Mutational analysis of a nanobody designed against a Eubacteriales RNA polymerase sigma factor

A phenylalanine on one of the target's helices, surrounded by hydrophobic side chains of the starting nanobody, was the most distinctive residue of the site. The target was an RNA polymerase sigma factor from Eubacteriales, possibly a single domain of it. All structures and effects were computed, and none was confirmed by experiment.

Target sequence: MSEEIENITYFSKTDLLHEIILDEEKNALWNALRKLSDKKREVILLQYFAGFDQRKIAAVLQITPENVRILSYRAKKELKKLLGGERKL

Starting nanobody: EVQLVESGGGLVQPGGSLRLSCAASDYLSSFAIIGWYRQAPGKGREFVAAILNSGLPVYADSVKGRFTISRDNSKNTVYLQMNSLRAEDTAVYYCAAVRISDIGRIYWGQGTQVTVSS

A model of the two together, with the target as the first chain:
């Protein structure tokens, strides 16, 4: 699926992010991401913006690869719950 | 609604240096991450380097040790210092950013050409 529209690209490769509803997504997504800890937010950005694998994210953030996996899982679960609670996703 | 304007590209010999600038239309503190991608002819866009909102710089393995990303918050500008340039660094370099208020959407600049040839 093309993610690039007039100098804009969307995160589109995970089932979680594909379920975001566009008409309310700016406020709901922003509020959900502000509620994540800084570390969970950083893991998501390194994974999807920079394209790093778990070992590289671990090295950059100076944590274990297992902790990266757990933080990623929890961040995605929290995002789905927060966004789904408003839209029953 | 976000404009990113790159400058500083050009023609340089192998082993040379260039400094790219990306001027943003909003405070850098409004971005969750801002940095650089590049695209060589016939290839997809590839991550190069970025700075997280916290100030932490991150690099692709192919440029680590040769490129340095930095920012000047007072000028809303991000810099990419490229040293020890190689032919494989030839590409259009794009500034890219994600706003804190709009995570999941990447904003792109127009691109600036870097050509490394001998």

Numbering is sequential along each chain, not by an antibody scheme, and all mutations were in the binder. Initially, binder Ile33, Tyr37, Phe47, Ala96 and Val98 enclosed that phenylalanine, target Phe49. CDR2 lay against target Glu42, Leu45, Leu46 and Phe52, while CDR3 ran along target Asn7 to Phe11.

Trial 1 combined p.Val58Glu in CDR2 with p.Ile100Leu, p.Arg105Gly and p.Ile106Asn in CDR3. Versus the running best, the variant was predicted to be a much weaker binder and was discarded. It had no reliable pose. Polar side chains at 58 and 106 may have disrupted hydrophobic contacts with target Leu46 and Phe52, and with Phe11 and Phe49, respectively, but no mutation was isolated.

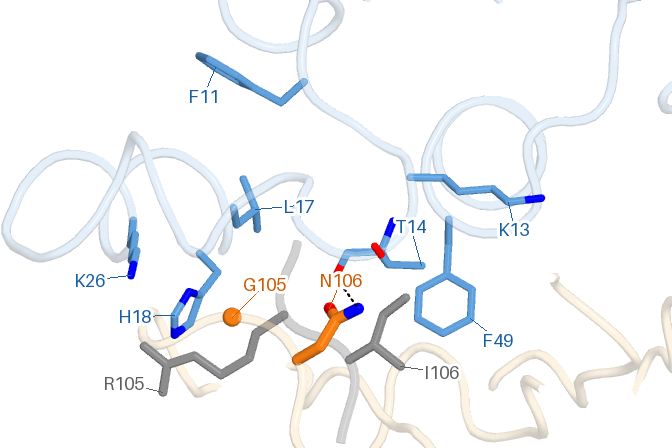
p.Ile106Asn and p.Arg105Gly near target Phe11, Lys26 and Phe49, with old side chains gray, new ones orange and target residues blue. These views use one predicted model apiece and draw its polar contacts as dashes; only those that persist from model to model count as bonds in the text.

Trial 2 introduced p.Gly104Pro in CDR3. Relative to the running best, predicted binding was about the same, and glycine stayed. Proline, which lacks an amide hydrogen, gave up the backbone hydrogen bond to target Phe11 and only grazed Leu83. Neighbouring binder residues lost contacts with target Tyr10 and Phe11, suggesting that these contributed little.

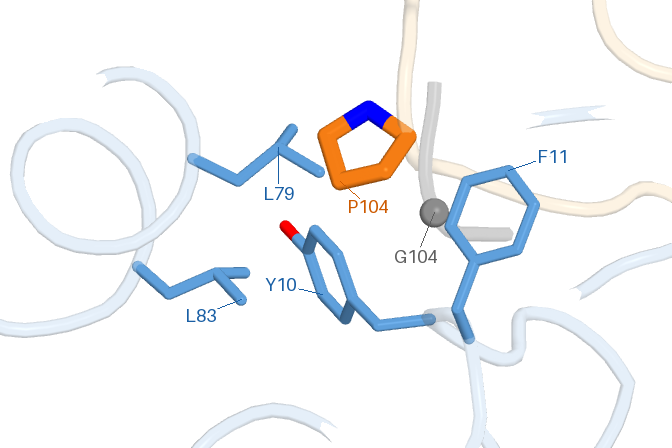
p.Gly104Pro with target Tyr10, Phe11 and Leu83.

Trial 3 introduced p.Arg105Gly alone. With it in the sequence, predicted affinity was higher, and the variant became the running best. Arginine had contacted target Ile8 and Tyr10 but lay near the like-charged Lys26. The pose shifted, backbone bonds to target Thr9 and Phe11 disappeared, and glycine brushed Trp30. Binder Val98 and Ile106 gained contact with target Trp30, as did binder Leu56 with target Val60. Relief of repulsion or greater loop flexibility may have permitted this arrangement.

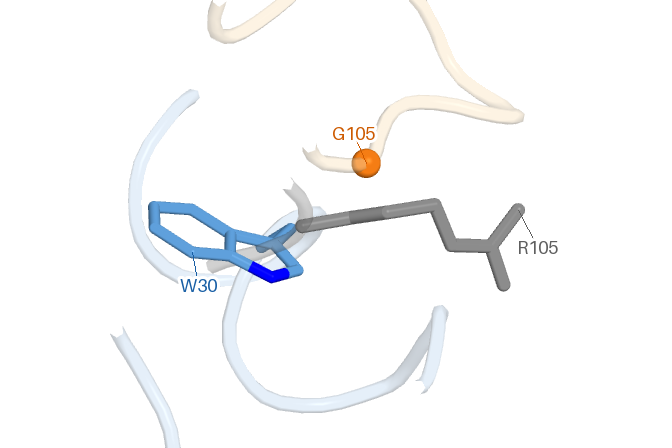
p.Arg105Gly near target Trp30, with the old binder laid onto the new pose.

Trial 4 paired p.Tyr59Ser in CDR2 with p.Ile106Leu. The variant was modelled as a stronger binder than the running best and replaced it. Position 59 kept its hydrogen bond to target Lys56, which used the binder's backbone and needed no ring. Leu106 retained target Glu24 and Trp30 and exchanged Phe49 for Leu22. The two contributions could not be separated.

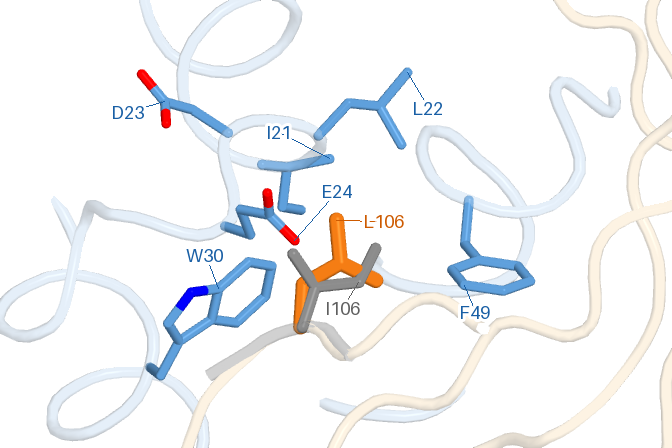
p.Ile106Leu with target Leu22, Glu24, Trp30 and Phe49.

Trial 5 set p.Ser54Phe, in CDR2, against the running best: the variant was computed to bind more weakly and was dropped. Both side chains made only marginal contact with target Glu42, so the contacts did not explain the loss. A nonpolar ring was plausibly a poor neighbour for a carboxylate.

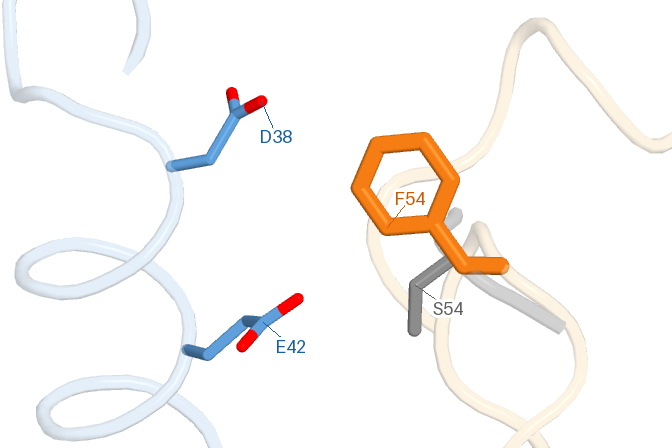
p.Ser54Phe beside target Asp38 and Glu42.

Trial 6 combined p.Ile33Ala in CDR1 with p.Ser54Thr, p.Val58Thr and p.Ile103Arg. The variant was expected to bind far less avidly than the running best and was discarded. Thr54 hydrogen-bonded to target Glu42 and Arg103 skimmed Asn31. However, Thr58 lost target Val60, and Ala33 offered Leu45 and Phe49 a smaller side chain. Reduced hydrophobic burial may have outweighed the polar gains.

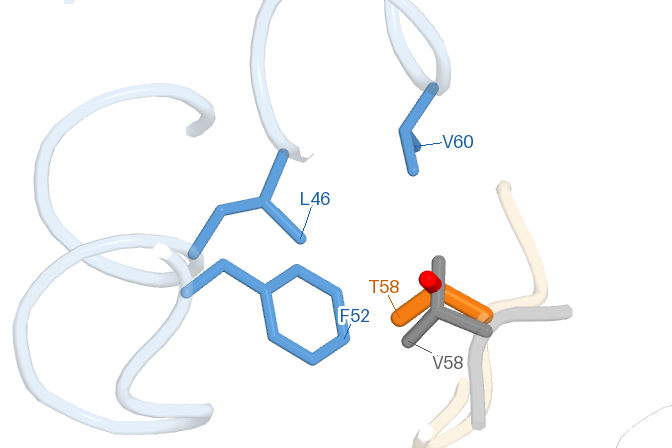
p.Val58Thr with target Leu46, Phe52 and Val60.

Trial 7 combined p.Leu52Val in CDR2 with p.Ile103Val, p.Gly105Ser and p.Leu106Val. Versus the running best, this was predicted to be a far weaker binder and was not kept. It could not be placed reliably on the target. Shorter side chains may have failed to reach target Glu42 and Leu46 from position 52, or Leu22 and Trp30 from 106.

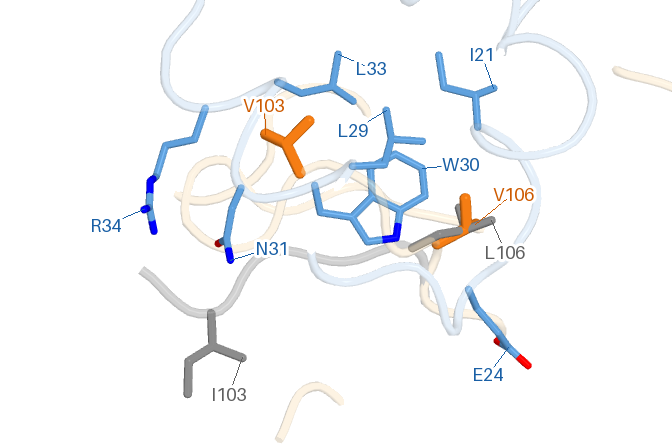
p.Leu106Val and p.Ile103Val near target Glu24, Trp30 and Asn31, with the variant laid onto the earlier pose.

Trial 8 combined p.Val98Ile, p.Ile100Leu, p.Ile103Asn and p.Gly104Pro, all in CDR3. Relative to the running best, predicted binding improved, and all four were carried forward. The pose shifted. Whereas Ile100 had only skirted target Arg34 and Arg41, Leu100 nestled against both and against Trp30 and Leu33. Pro104 settled on target Trp30, Ile98 kept Trp30 and Phe49 but lost Leu45, and position 103 still had no steady contact. Fuller coverage around Trp30 was a plausible cause, although no single mutation could be credited.

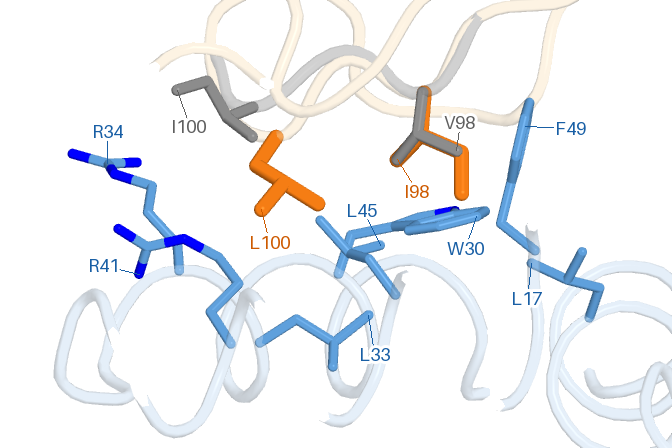
p.Ile100Leu and p.Val98Ile with target Trp30, Leu33, Arg34, Arg41 and Phe49, the old binder laid onto the new pose.

Trial 9 introduced p.Ala97Thr in CDR3. With it in place, predicted affinity was essentially unchanged, and alanine stayed. Alanine had no steady contact, and threonine, in a shifted pose, only brushed target Phe49, consistent with a peripheral position.

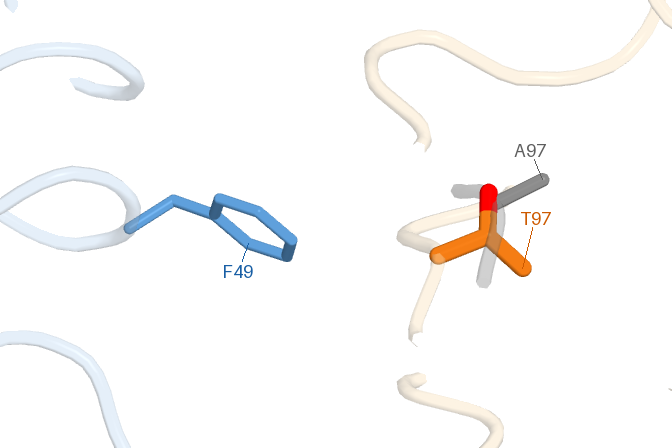
p.Ala97Thr near target Phe49.

Trial 10 introduced p.Leu100Tyr. The variant was modelled as a weaker binder than the running best and was dropped. Tyrosine contacted target Arg34 and added a backbone hydrogen bond to it, but lost Trp30, Leu33 and Arg41. Binder Leu106 also left target Trp30. The ring apparently fitted less well where leucine had sat.

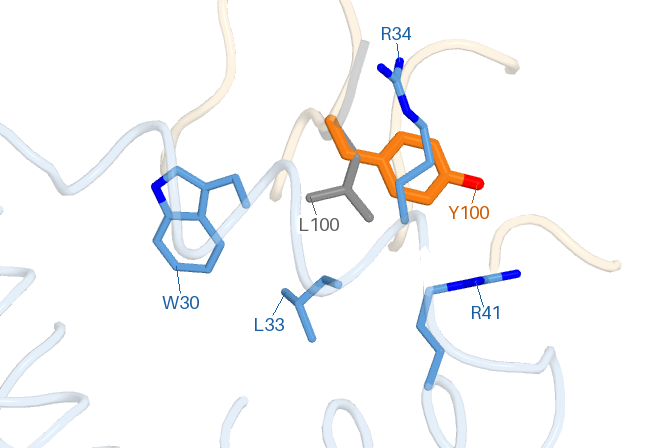
p.Leu100Tyr with target Trp30, Leu33, Arg34 and Arg41.

Trial 11 set p.Ser59Tyr with p.Leu100Arg against the running best: the variant was computed to bind much more weakly and was discarded. The restored tyrosine kept the backbone bond to target Lys56. Arg100 lost leucine's contacts and brought a positive charge close to target Arg41, making it the likelier cause, although it was not tested alone.

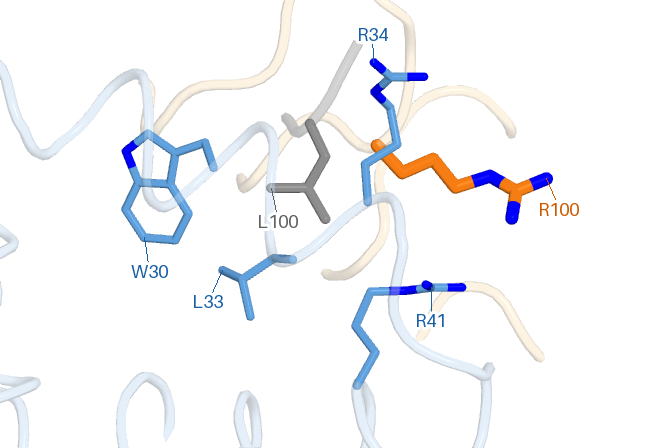
p.Leu100Arg with target Trp30, Leu33, Arg34 and Arg41.

Trial 12 paired p.Leu56Ser in CDR2 with p.Ala96Leu in CDR3. The variant was expected to bind less avidly than the running best and was not kept. Ser56 lost the hydrophobic contact with target Val60, while Leu96 still met Phe49. Either that loss or crowding at Phe49 could have been responsible.

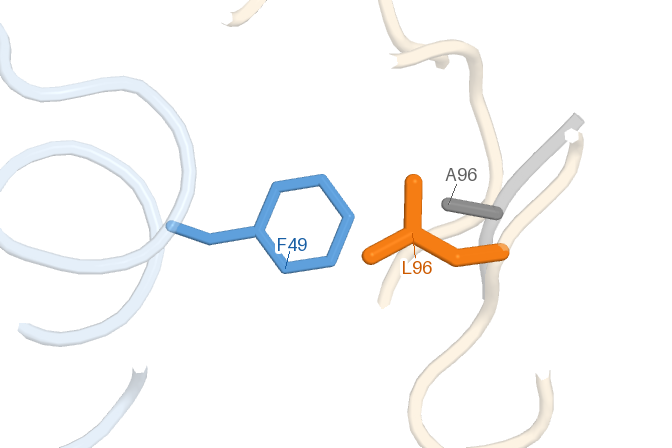
p.Ala96Leu beside target Phe49.

Trial 13 introduced p.Ala50Glu in CDR2. Versus the running best, the variant was predicted to be a much weaker binder and was discarded. Alanine had lain just within reach of target Phe49, and with glutamate no dependable pose emerged. A larger, charged side chain was probably hard to bury in this hydrophobic centre.

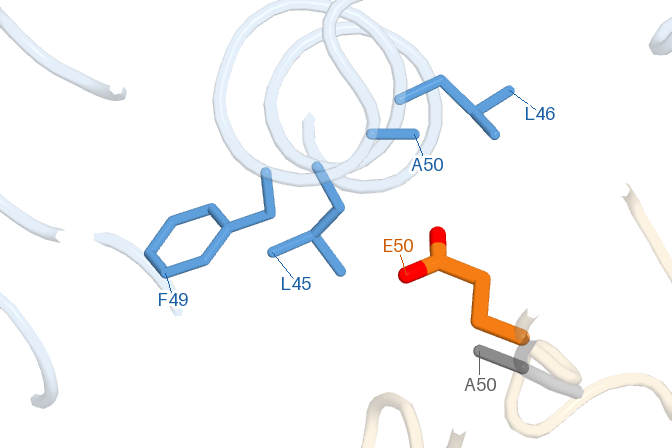
p.Ala50Glu near target Leu45, Leu46, Phe49 and Ala50.

Trial 14 combined p.Ser59Asp, p.Ala97Ser, p.Ile98Thr and p.Ser101Leu. Relative to the running best, predicted binding was far worse, and none was kept. Asp59 preserved the backbone bond to target Lys56, while Ser97 and Leu101 merely grazed Phe49 and Arg34, respectively. Thr98 still met target Trp30 and Phe49, but binder Ala96 lost Phe49 and binder Leu100 lost Trp30 and Leu33. A smaller, polar residue between the two rings may have loosened CDR3.

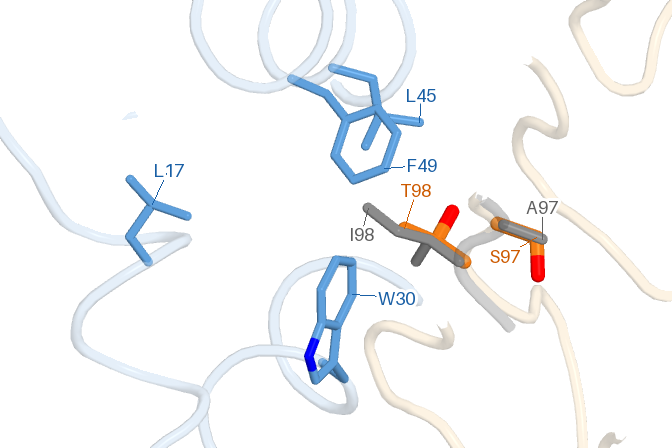
p.Ile98Thr and p.Ala97Ser with target Trp30, Leu45 and Phe49.

Trial 15 paired p.Asn103Ile with p.Leu106Ile. With both in the sequence, predicted affinity was lower, and they were dropped. Position 103 remained without steady contact, and Ile106 kept target Trp30 while adding Ile5. The contacts did not account for the decline.

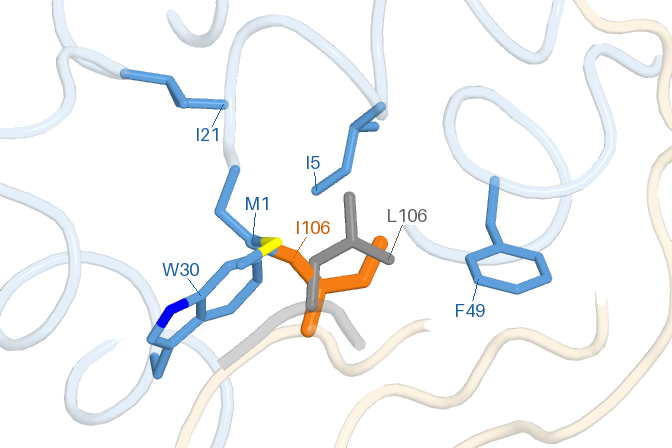
p.Leu106Ile with target Ile5 and Trp30.

Trial 16 paired p.Ala97Asp with p.Pro104Asp. The variant was modelled as a far weaker binder than the running best and was discarded. No reliable pose was obtained. Aspartate was probably a poor substitute for proline's nonpolar ring against target Trp30, though the charge at 97 may also have contributed.

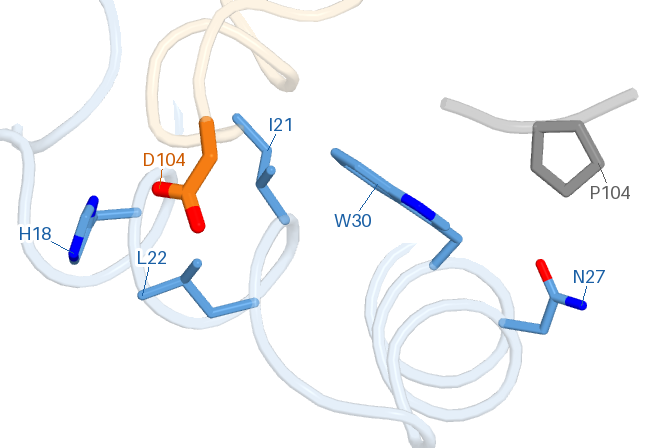
p.Pro104Asp near target Asn27 and Trp30, with the variant laid onto the earlier pose.

Trial 17 set p.Ser54Asn with p.Gly105Asp against the running best: the variant was computed to bind more weakly and was dropped. Asn54 preserved the hydrogen bond that serine made to target Glu42 in this pose, but binder Leu52 lost contact with Glu42. Asp105 only skimmed target Asn27 and Trp30, and may have restricted the loop for little return.

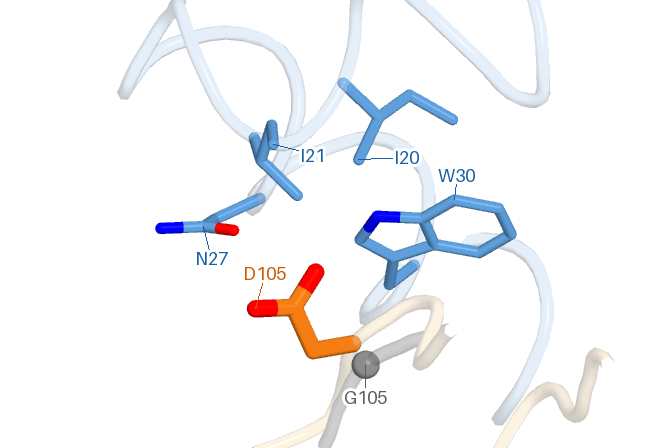
p.Gly105Asp near target Asn27 and Trp30.

The best design overall came from trial 8, carrying p.Tyr59Ser, p.Val98Ile, p.Ile100Leu, p.Ile103Asn, p.Gly104Pro, p.Arg105Gly and p.Ile106Leu. Its interface was modelled with confidence, and it was predicted to bind far better than the start.

Final nanobody: EVQLVESGGGLVQPGGSLRLSCAASDYLSSFAIIGWYRQAPGKGREFVAAILNSGLPVSADSVKGRFTISRDNSKNTVYLQMNSLRAEDTAVYYCAAIRLSDNPGLYWGQGTQVTVSS

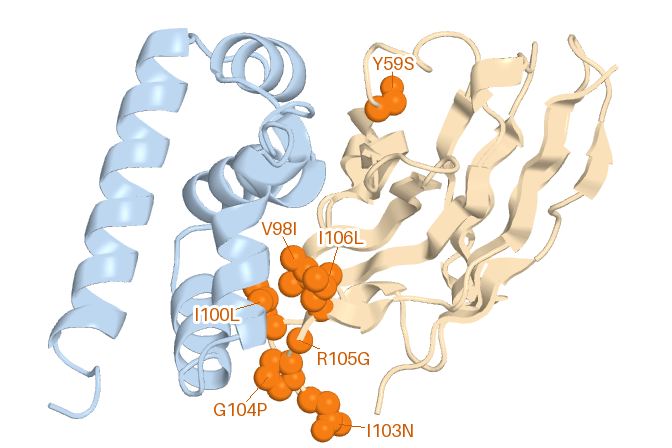
The whole final complex, with the target pale blue, the binder pale orange and side chains that differ from the start as orange spheres.

The predictions favored hydrophobic coverage of target Phe49 and Trp30. Binder Ile33, Tyr37, Phe47 and Ala96 surrounded Phe49, Ile98 bridged both rings, and Leu100, Pro104 and Leu106 covered Trp30. Aliphatic residues at binder 52, 56 and 58 suited target Leu45, Leu46, Phe52 and Val60. Polar contacts completed the interface, with binder Ser54 bonded to target Glu42, and binder Asp61 and the backbone of 59 to target Lys56.

The predictions also favored glycine over arginine at binder 105, leucine over tyrosine at 100, serine over phenylalanine at 54, and alanine over glutamate at 50. With less certainty, because the mutations came in groups, they argued against positive charge near target Arg41 and against shorter or more polar side chains on the hydrophobic surfaces.